# A minibinder against a winged helix-turn-helix regulator

Our target was a winged helix-turn-helix transcriptional regulator from Actinomycetota, possibly just one domain of it: MTKTLQMKCECDTEVPCCTAVNTEPIDPVEAASEAQAFGALGDPYRVAIVHLLAATGEPVCVVDVERHLPISQSTVSYHLKTLLEAGLVNRERRGRWSYYSLNPLRFEYLARVAGGYRQRAIAMN

And here is the 63-residue, three-helix binder we started from: QTFREIADEAISMATDRKQFANLYITAYLMYRMAIREGASEKELQAHREVLEILKKKIKEAPQ

In silico complex, binder last:
Amino acid sequence: MTKTLQMKCECDTEVPCCTAVNTEPIDPVEAASEAQAFGALGDPYRVAIVHLLAATGEPVCVVDVERHLPISQSTVSYHLKTLLEAGLVNRERRGRWSYYSLNPLRFEYLARVAGGYRQRAIAMN
Amino acid sequence: QTFREIADEAISMATDRKQFANLYITAYLMYRMAIREGASEKELQAHREVLEILKKKIKEAPQ
């Protein structure tokens, strides 16, 4: 039995309870990519890491990231891995050390996604 | 900065196949966004060129 959100709702209330939804659902691949990238920023330490990388303007050694955060080395490494898997940072090995920098295309992507939702919100009356 | 300039910068910073693969997925999704938004053919061509560059980088990249 399909529940219709159109004007002919079967809800037996005095309050309108049905709204027709007539748009295509988001592509699951798009939803997963958006959720991964935004989710990686859903932690204050990961935001702090991103802020540090942005403020530095050049690749930062993992040791320097660790110095700037009040958390263990293993926790910093876990956060950097999360950011890397979400594509928000690049990693480059220089000798035995890893250096991290922001991925500008991935951040441009997030800005475009958020901007698109902002435009839809602005267009509402 | 244009999409092409941002993409070129990101490509220059990637160092392994996984990073290039992530750039490809990102650029592909941005291409689909551009199509839905009615971007000009010039803009769409820039996206297609970036995707081709990334396909080549993935094939050539170290594991």

Let's look at the site. The binder's first helix lay against the target's P104, L105 and E108. Its second ran across L105, R106, Y109 and R112 and reached the target's acidic D27 and E30. Near the turn between those helices, the binder met a target strand carrying N90, R91 and E92.

Every structure and binding outcome you will hear about was computed, not measured. A script chose the edits, and each trial was compared with the best design so far, which I'll call the baseline.

## The rim and the outer positions

Trial 1 checked I25->E in silico, and it looked like a binder upgrade. The isoleucine, on helix 2, had made no steady target contact, whereas glutamate hydrogen-bonded to the target's S33. A polar partner at the rim probably suited a carboxylate better than a hydrocarbon. E25 joined the baseline.

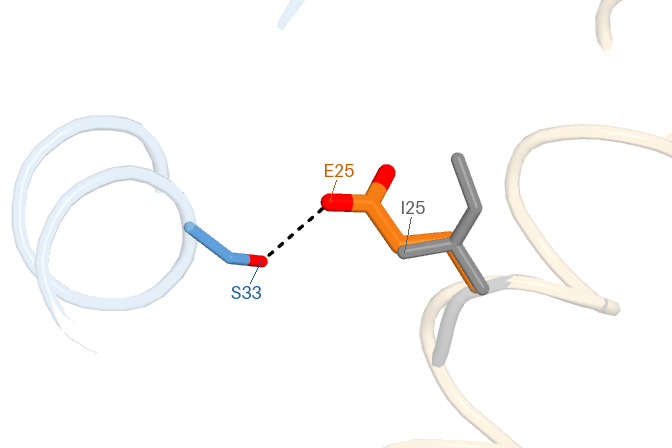
I25->E beside the target's S33, with the old side chain gray, the new one orange and target residues blue. Each close-up shows one of several predicted models, with close polar atoms joined by dashes; some don't hold up in repeat predictions, and the text doesn't count them.

For trial 2, I35->V with I53->L, predicted binding was steady. These positions, on helices 2 and 3, had no lasting target contact before or after the conservative swaps. The baseline stood.

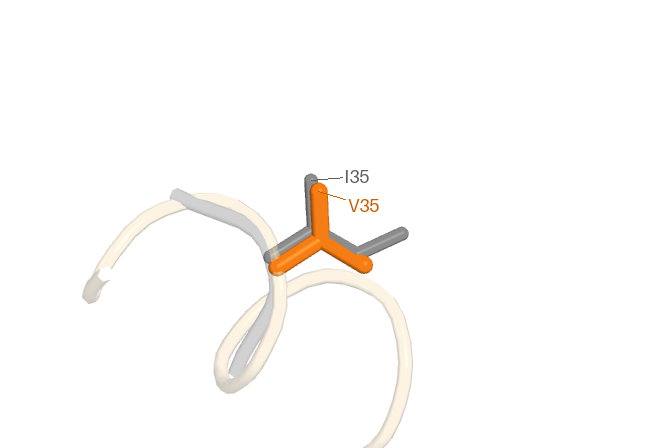
I35->V, with no target residue close enough to be drawn.

## Around the target's P104 and L105

Should trial 3's A10->F and L23->S be adopted, the prediction ran, the target would be held far more weakly. On helix 1, A10 had rested against the target's P104 and L105; phenylalanine met N90, N103 and P104 instead. On helix 2, serine traded leucine's contact with L105 for a hydrogen bond to N103. The binder's M30 also lost L105, and E25 lost its bond. Uncovering that target leucine may have been the cost, though neither edit could be blamed separately. Both were dropped.

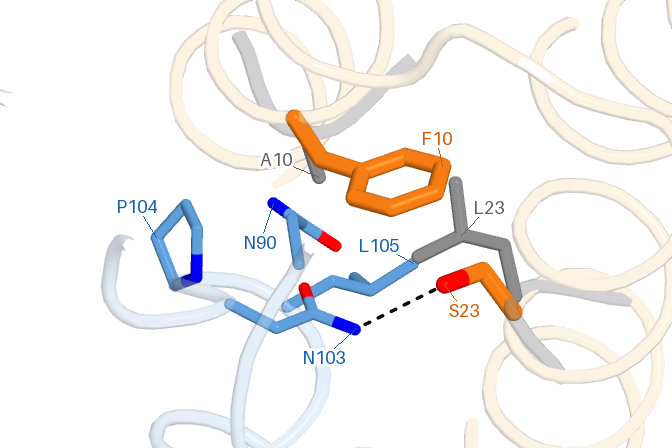
A10->F and L23->S with the target's N90, N103, P104 and L105.

Trial 4's variant, A27->Y, brought a large loss of predicted affinity and was discarded. This helix 2 alanine had only grazed the target's L105, and with tyrosine the complex could not be modelled reliably. I would infer that the ring lacked room.

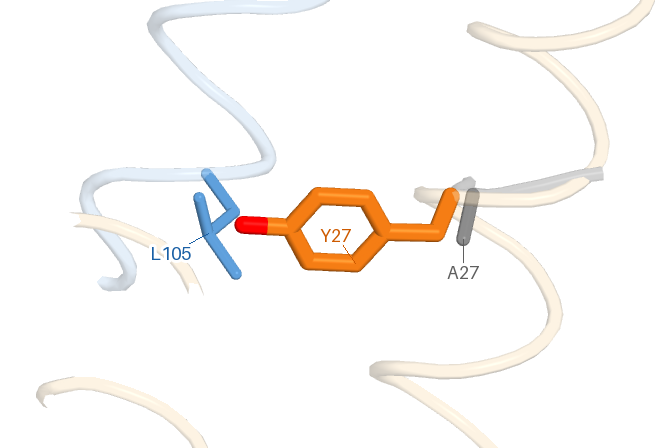
A27->Y beside the target's L105.

In trial 5, A7->K with Q19->L looked like a major downgrade in silico. A7, on helix 1, had just brushed the target's L105, while Q19, on helix 2, had lain against N90 and hydrogen-bonded to the backbone of R91. No trustworthy binding arrangement emerged. Leucine's side chain cannot make that bond, and lysine may have crowded the interface, but we couldn't separate the two. Neither stayed.

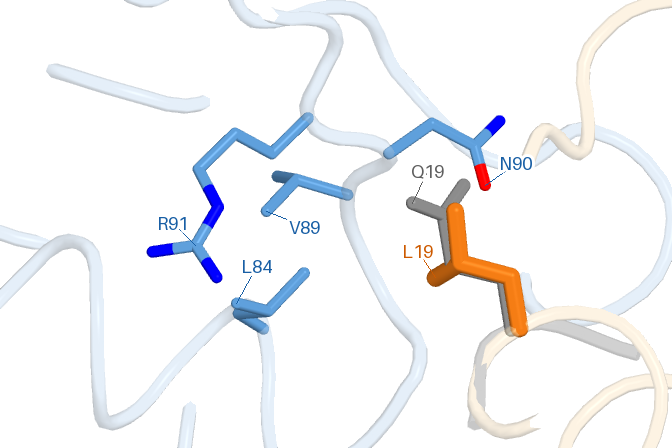
Q19->L with the target's L84, V89, N90 and R91.

For trial 6, E9->K with L23->N, predicted binding was higher. Lysine, on helix 1, leaned on the target's P104 as glutamate had. Asparagine kept leucine's contact with L105 and added a hydrogen bond to N103. Notice that serine had made that bond too, but without touching L105. Doing both may have mattered, although the charge reversal could also have helped. Both edits entered the baseline, even though E25's bond to the target's S33 disappeared.

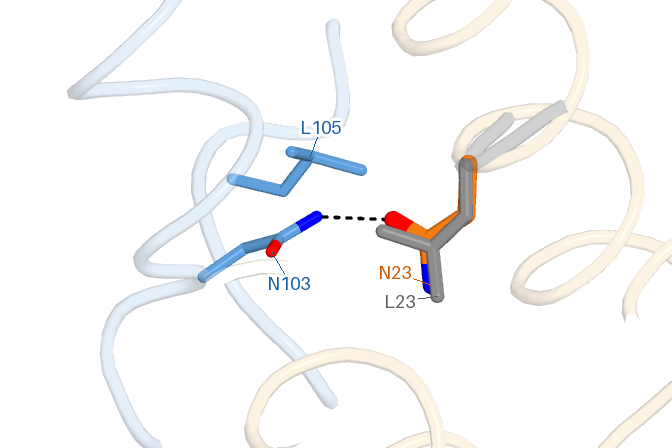
L23->N with the target's N103 and L105.

With trial 7's I6->V and A27->Y, the target was expected to be held much more loosely. On helix 1, the shorter valine kept the target's P104 and L105 but lost E108, and tyrosine pressed on L105. The binder's F3 moved from L105 to R112, and A10 left P104, as if helix 1 had been displaced. Since tyrosine alone had already been costly, valine's share was unclear. We kept neither.

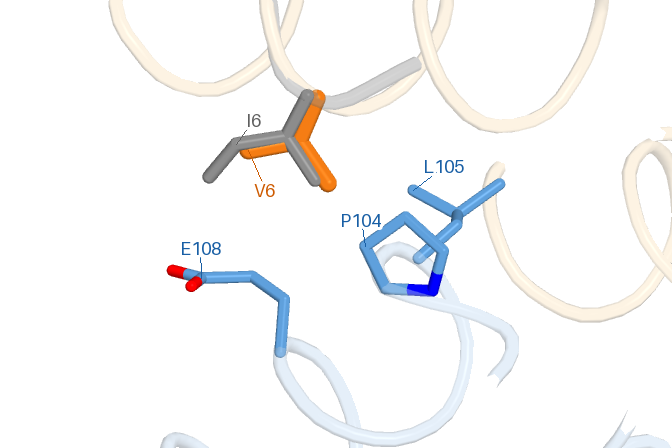
I6->V with the target's P104, L105 and E108.

## The loop and the target's strand

Trial 8's variant, A14->G with Q19->Y, came out near parity in predicted affinity. Glycine, in the loop, skimmed the target's N90 as alanine had. Tyrosine lay against N90 and N103, giving up glutamine's contact with L84 and its bond to R91. The binder's T15 lost its own bond to R91's backbone and its contact with E92, but the backbone of M13 gained a bond to N90. Gains and losses perhaps cancelled, and the baseline stayed put.

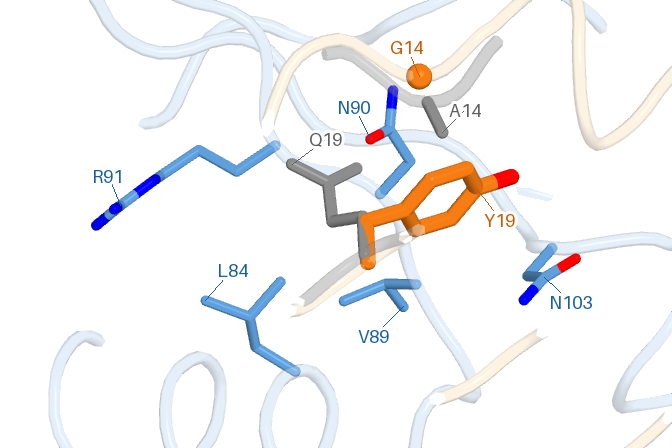
Q19->Y and A14->G with the target's L84, V89, N90, R91 and N103.

Checked in silico, trial 9's A7->V and A14->I looked like a downgrade. Both larger side chains made fuller contact, valine with the target's L105 and isoleucine with N90. Elsewhere, new contacts formed with the target's N90, R91 and E30. But the binder's M13 left P104, and T15 again let go of R91 and E92. The extra bulk may have shifted the loop, and the pair was set aside.

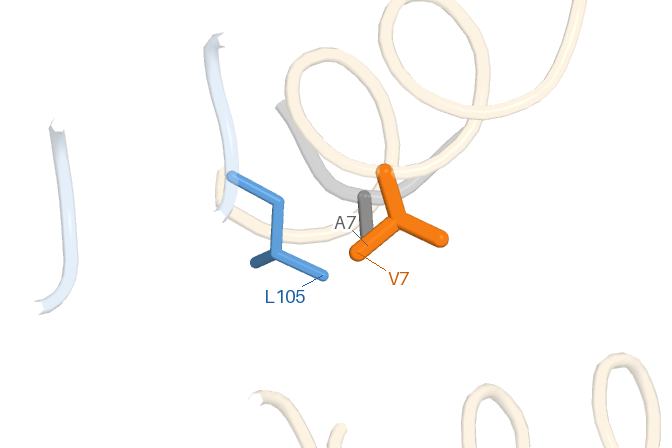
A7->V beside the target's L105.

For trial 10, N23->W, predicted binding was far lower. Tryptophan lay on the target's N90 and N103, surrendering asparagine's hydrogen bond and its contact with L105. The binder's I6 also came off L105, and T15 came off the strand. The indole was probably too large for this spot, so N23 remained.

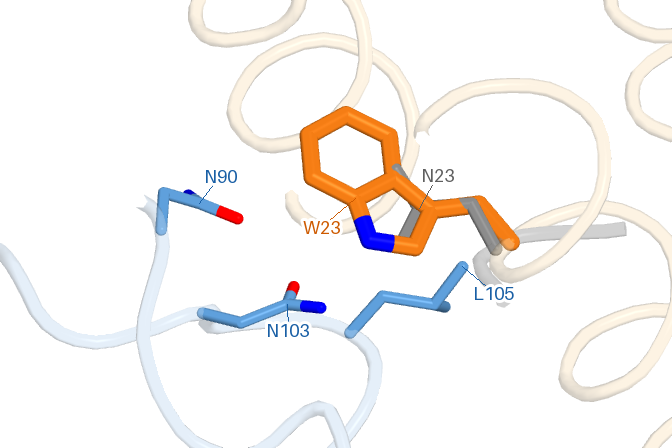
N23->W with the target's N90, N103 and L105.

## Along helix 2

Should trial 11's N22->L be adopted, the target would be held about equally tightly, by prediction. Asparagine had hydrogen-bonded to the backbone of the target's L84; leucine rested on G87 instead. The binder's E25 regained S33 and formed a salt bridge with the target's R106. It seemed an even trade, and the baseline was unchanged.

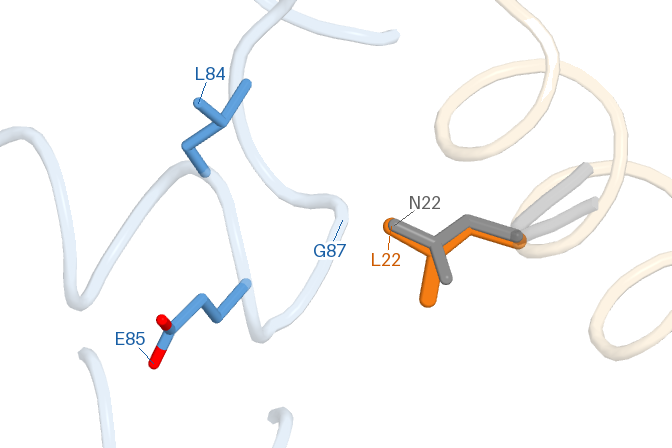
N22->L with the target's L84, E85 and G87.

Trial 12's variant, M30->G with R32->F, lost predicted affinity. Methionine had spanned the target's L105, E108 and Y109; glycine offered only a backbone hydrogen bond to R112. Phenylalanine gave up arginine's salt bridge with the target's D27 and found no stable partner. The binder's H47 gained a bond to R112, apparently too little compensation. Glycine also tends to destabilize helices, but either edit could have been responsible. Both were dropped.

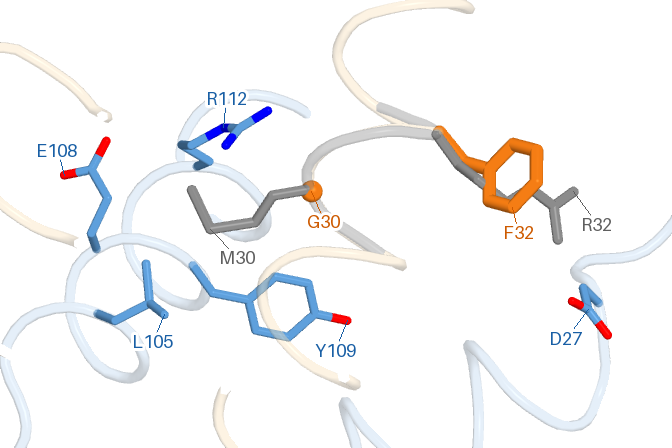
M30->G and R32->F with the target's D27, L105, E108, Y109 and R112.

Trial 13 checked A7->G with E37->F in silico, and it looked like a steep downgrade. Glycine, like alanine, hardly reached the target's L105. Phenylalanine exchanged a salt bridge with the target's R112 for contact with G116 and R120. The binder's M33 lost Y109, while R32 gained a salt bridge to the target's E30. A loosened helix 1 or a shifted helix 2 might explain it. We carried neither forward.

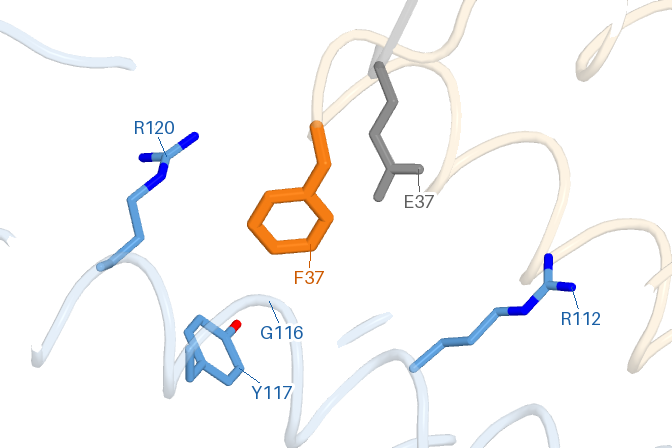
E37->F with the target's R112, G116, Y117 and R120.

For trial 14, A27->F, predicted binding was much lower. Phenylalanine made fuller contact with the target's L105 than alanine had, but the binder's F3 and M30 both lost theirs. Since tyrosine had fared similarly, the likely problem was the ring's bulk rather than the hydroxyl. Alanine stayed.

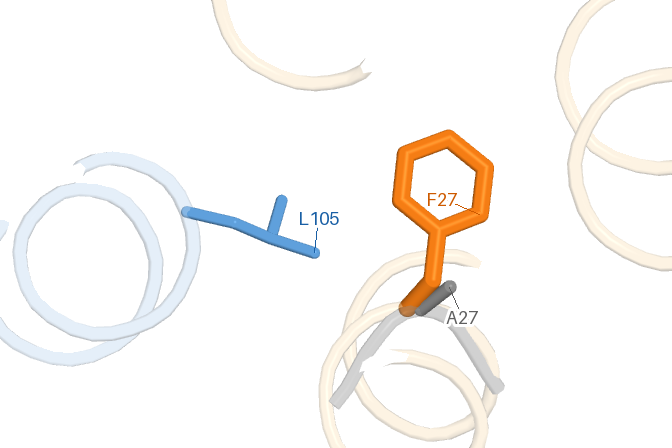
A27->F beside the target's L105.

With trial 15's N22->M and H47->Y, the target was predicted to be held more tightly. Methionine gave up the bond to the target's L84 backbone but lay across A86, G87 and R106, reaching further than leucine had. On helix 3, where histidine had no steady contact, tyrosine hydrogen-bonded to the target's R112. The binder's E25 also recovered S33. Longer reach plausibly helped at either position, and the pair became the new baseline.

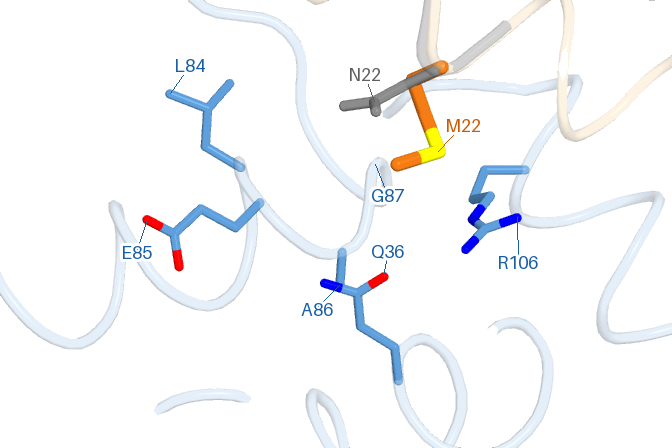
N22->M with the target's Q36, L84, E85, A86, G87 and R106.

Trial 16's variant, M30->N with R36->K, showed a large loss of predicted affinity. Methionine had covered the target's L105, E108, Y109 and R112; asparagine touched Y109 and hydrogen-bonded to R112. Lysine preserved arginine's salt bridge with the target's E30. That pointed toward lost nonpolar packing at position 30, though the edit was never tested alone. The baseline held.

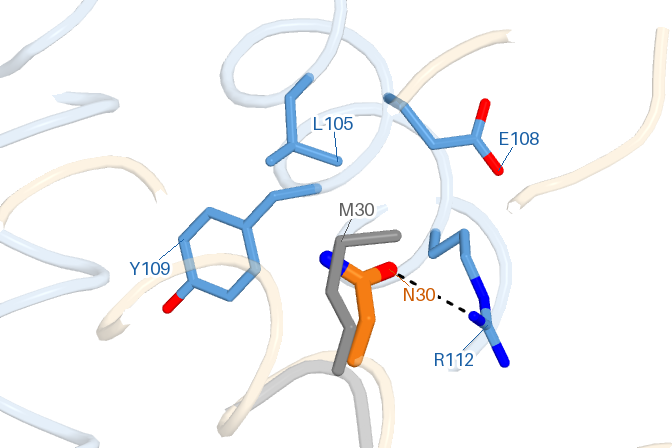
M30->N with the target's L105, E108, Y109 and R112.

## The whole interface

The best design came from trial 15 and carried E9->K, N22->M, L23->N, I25->E and H47->Y. It was predicted to bind far better than the start, with a confidently modelled interface. Here it is: QTFREIADKAISMATDRKQFAMNYETAYLMYRMAIREGASEKELQAYREVLEILKKKIKEAPQ

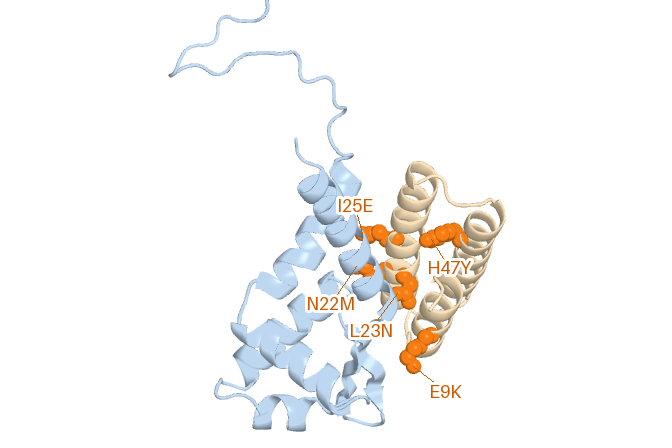
The final complex, with the target pale blue, the binder pale orange and the side chains that differ from the start as orange spheres.

So what did this target want? The predictions favored nonpolar cover over its P104, L105 and Y109, supplied by the binder's F3, I6, A10, M13, T26, M30 and M33, with L29 alongside. They favored keeping alanine at binder positions 7 and 27, although only 27 was tested alone. At 23, they favored a modest polar side chain that could bond to the target's N103 while still touching L105.

Around that center, the preferred design paired flexible M22 with the target's A86 and G87, and used hydrogen bonds from T15 and Q19 to the target's R91 backbone, from E25 to S33, and from Y47 to R112. The binder's basic R32 and R36 met the target's acidic D27 and E30.

The predictions argued against aromatic rings at binder position 27, tryptophan at 23 and, less certainly, short replacements for M30. Above all, they disfavored gaining one contact at the price of pushing its neighbors off the target's L105.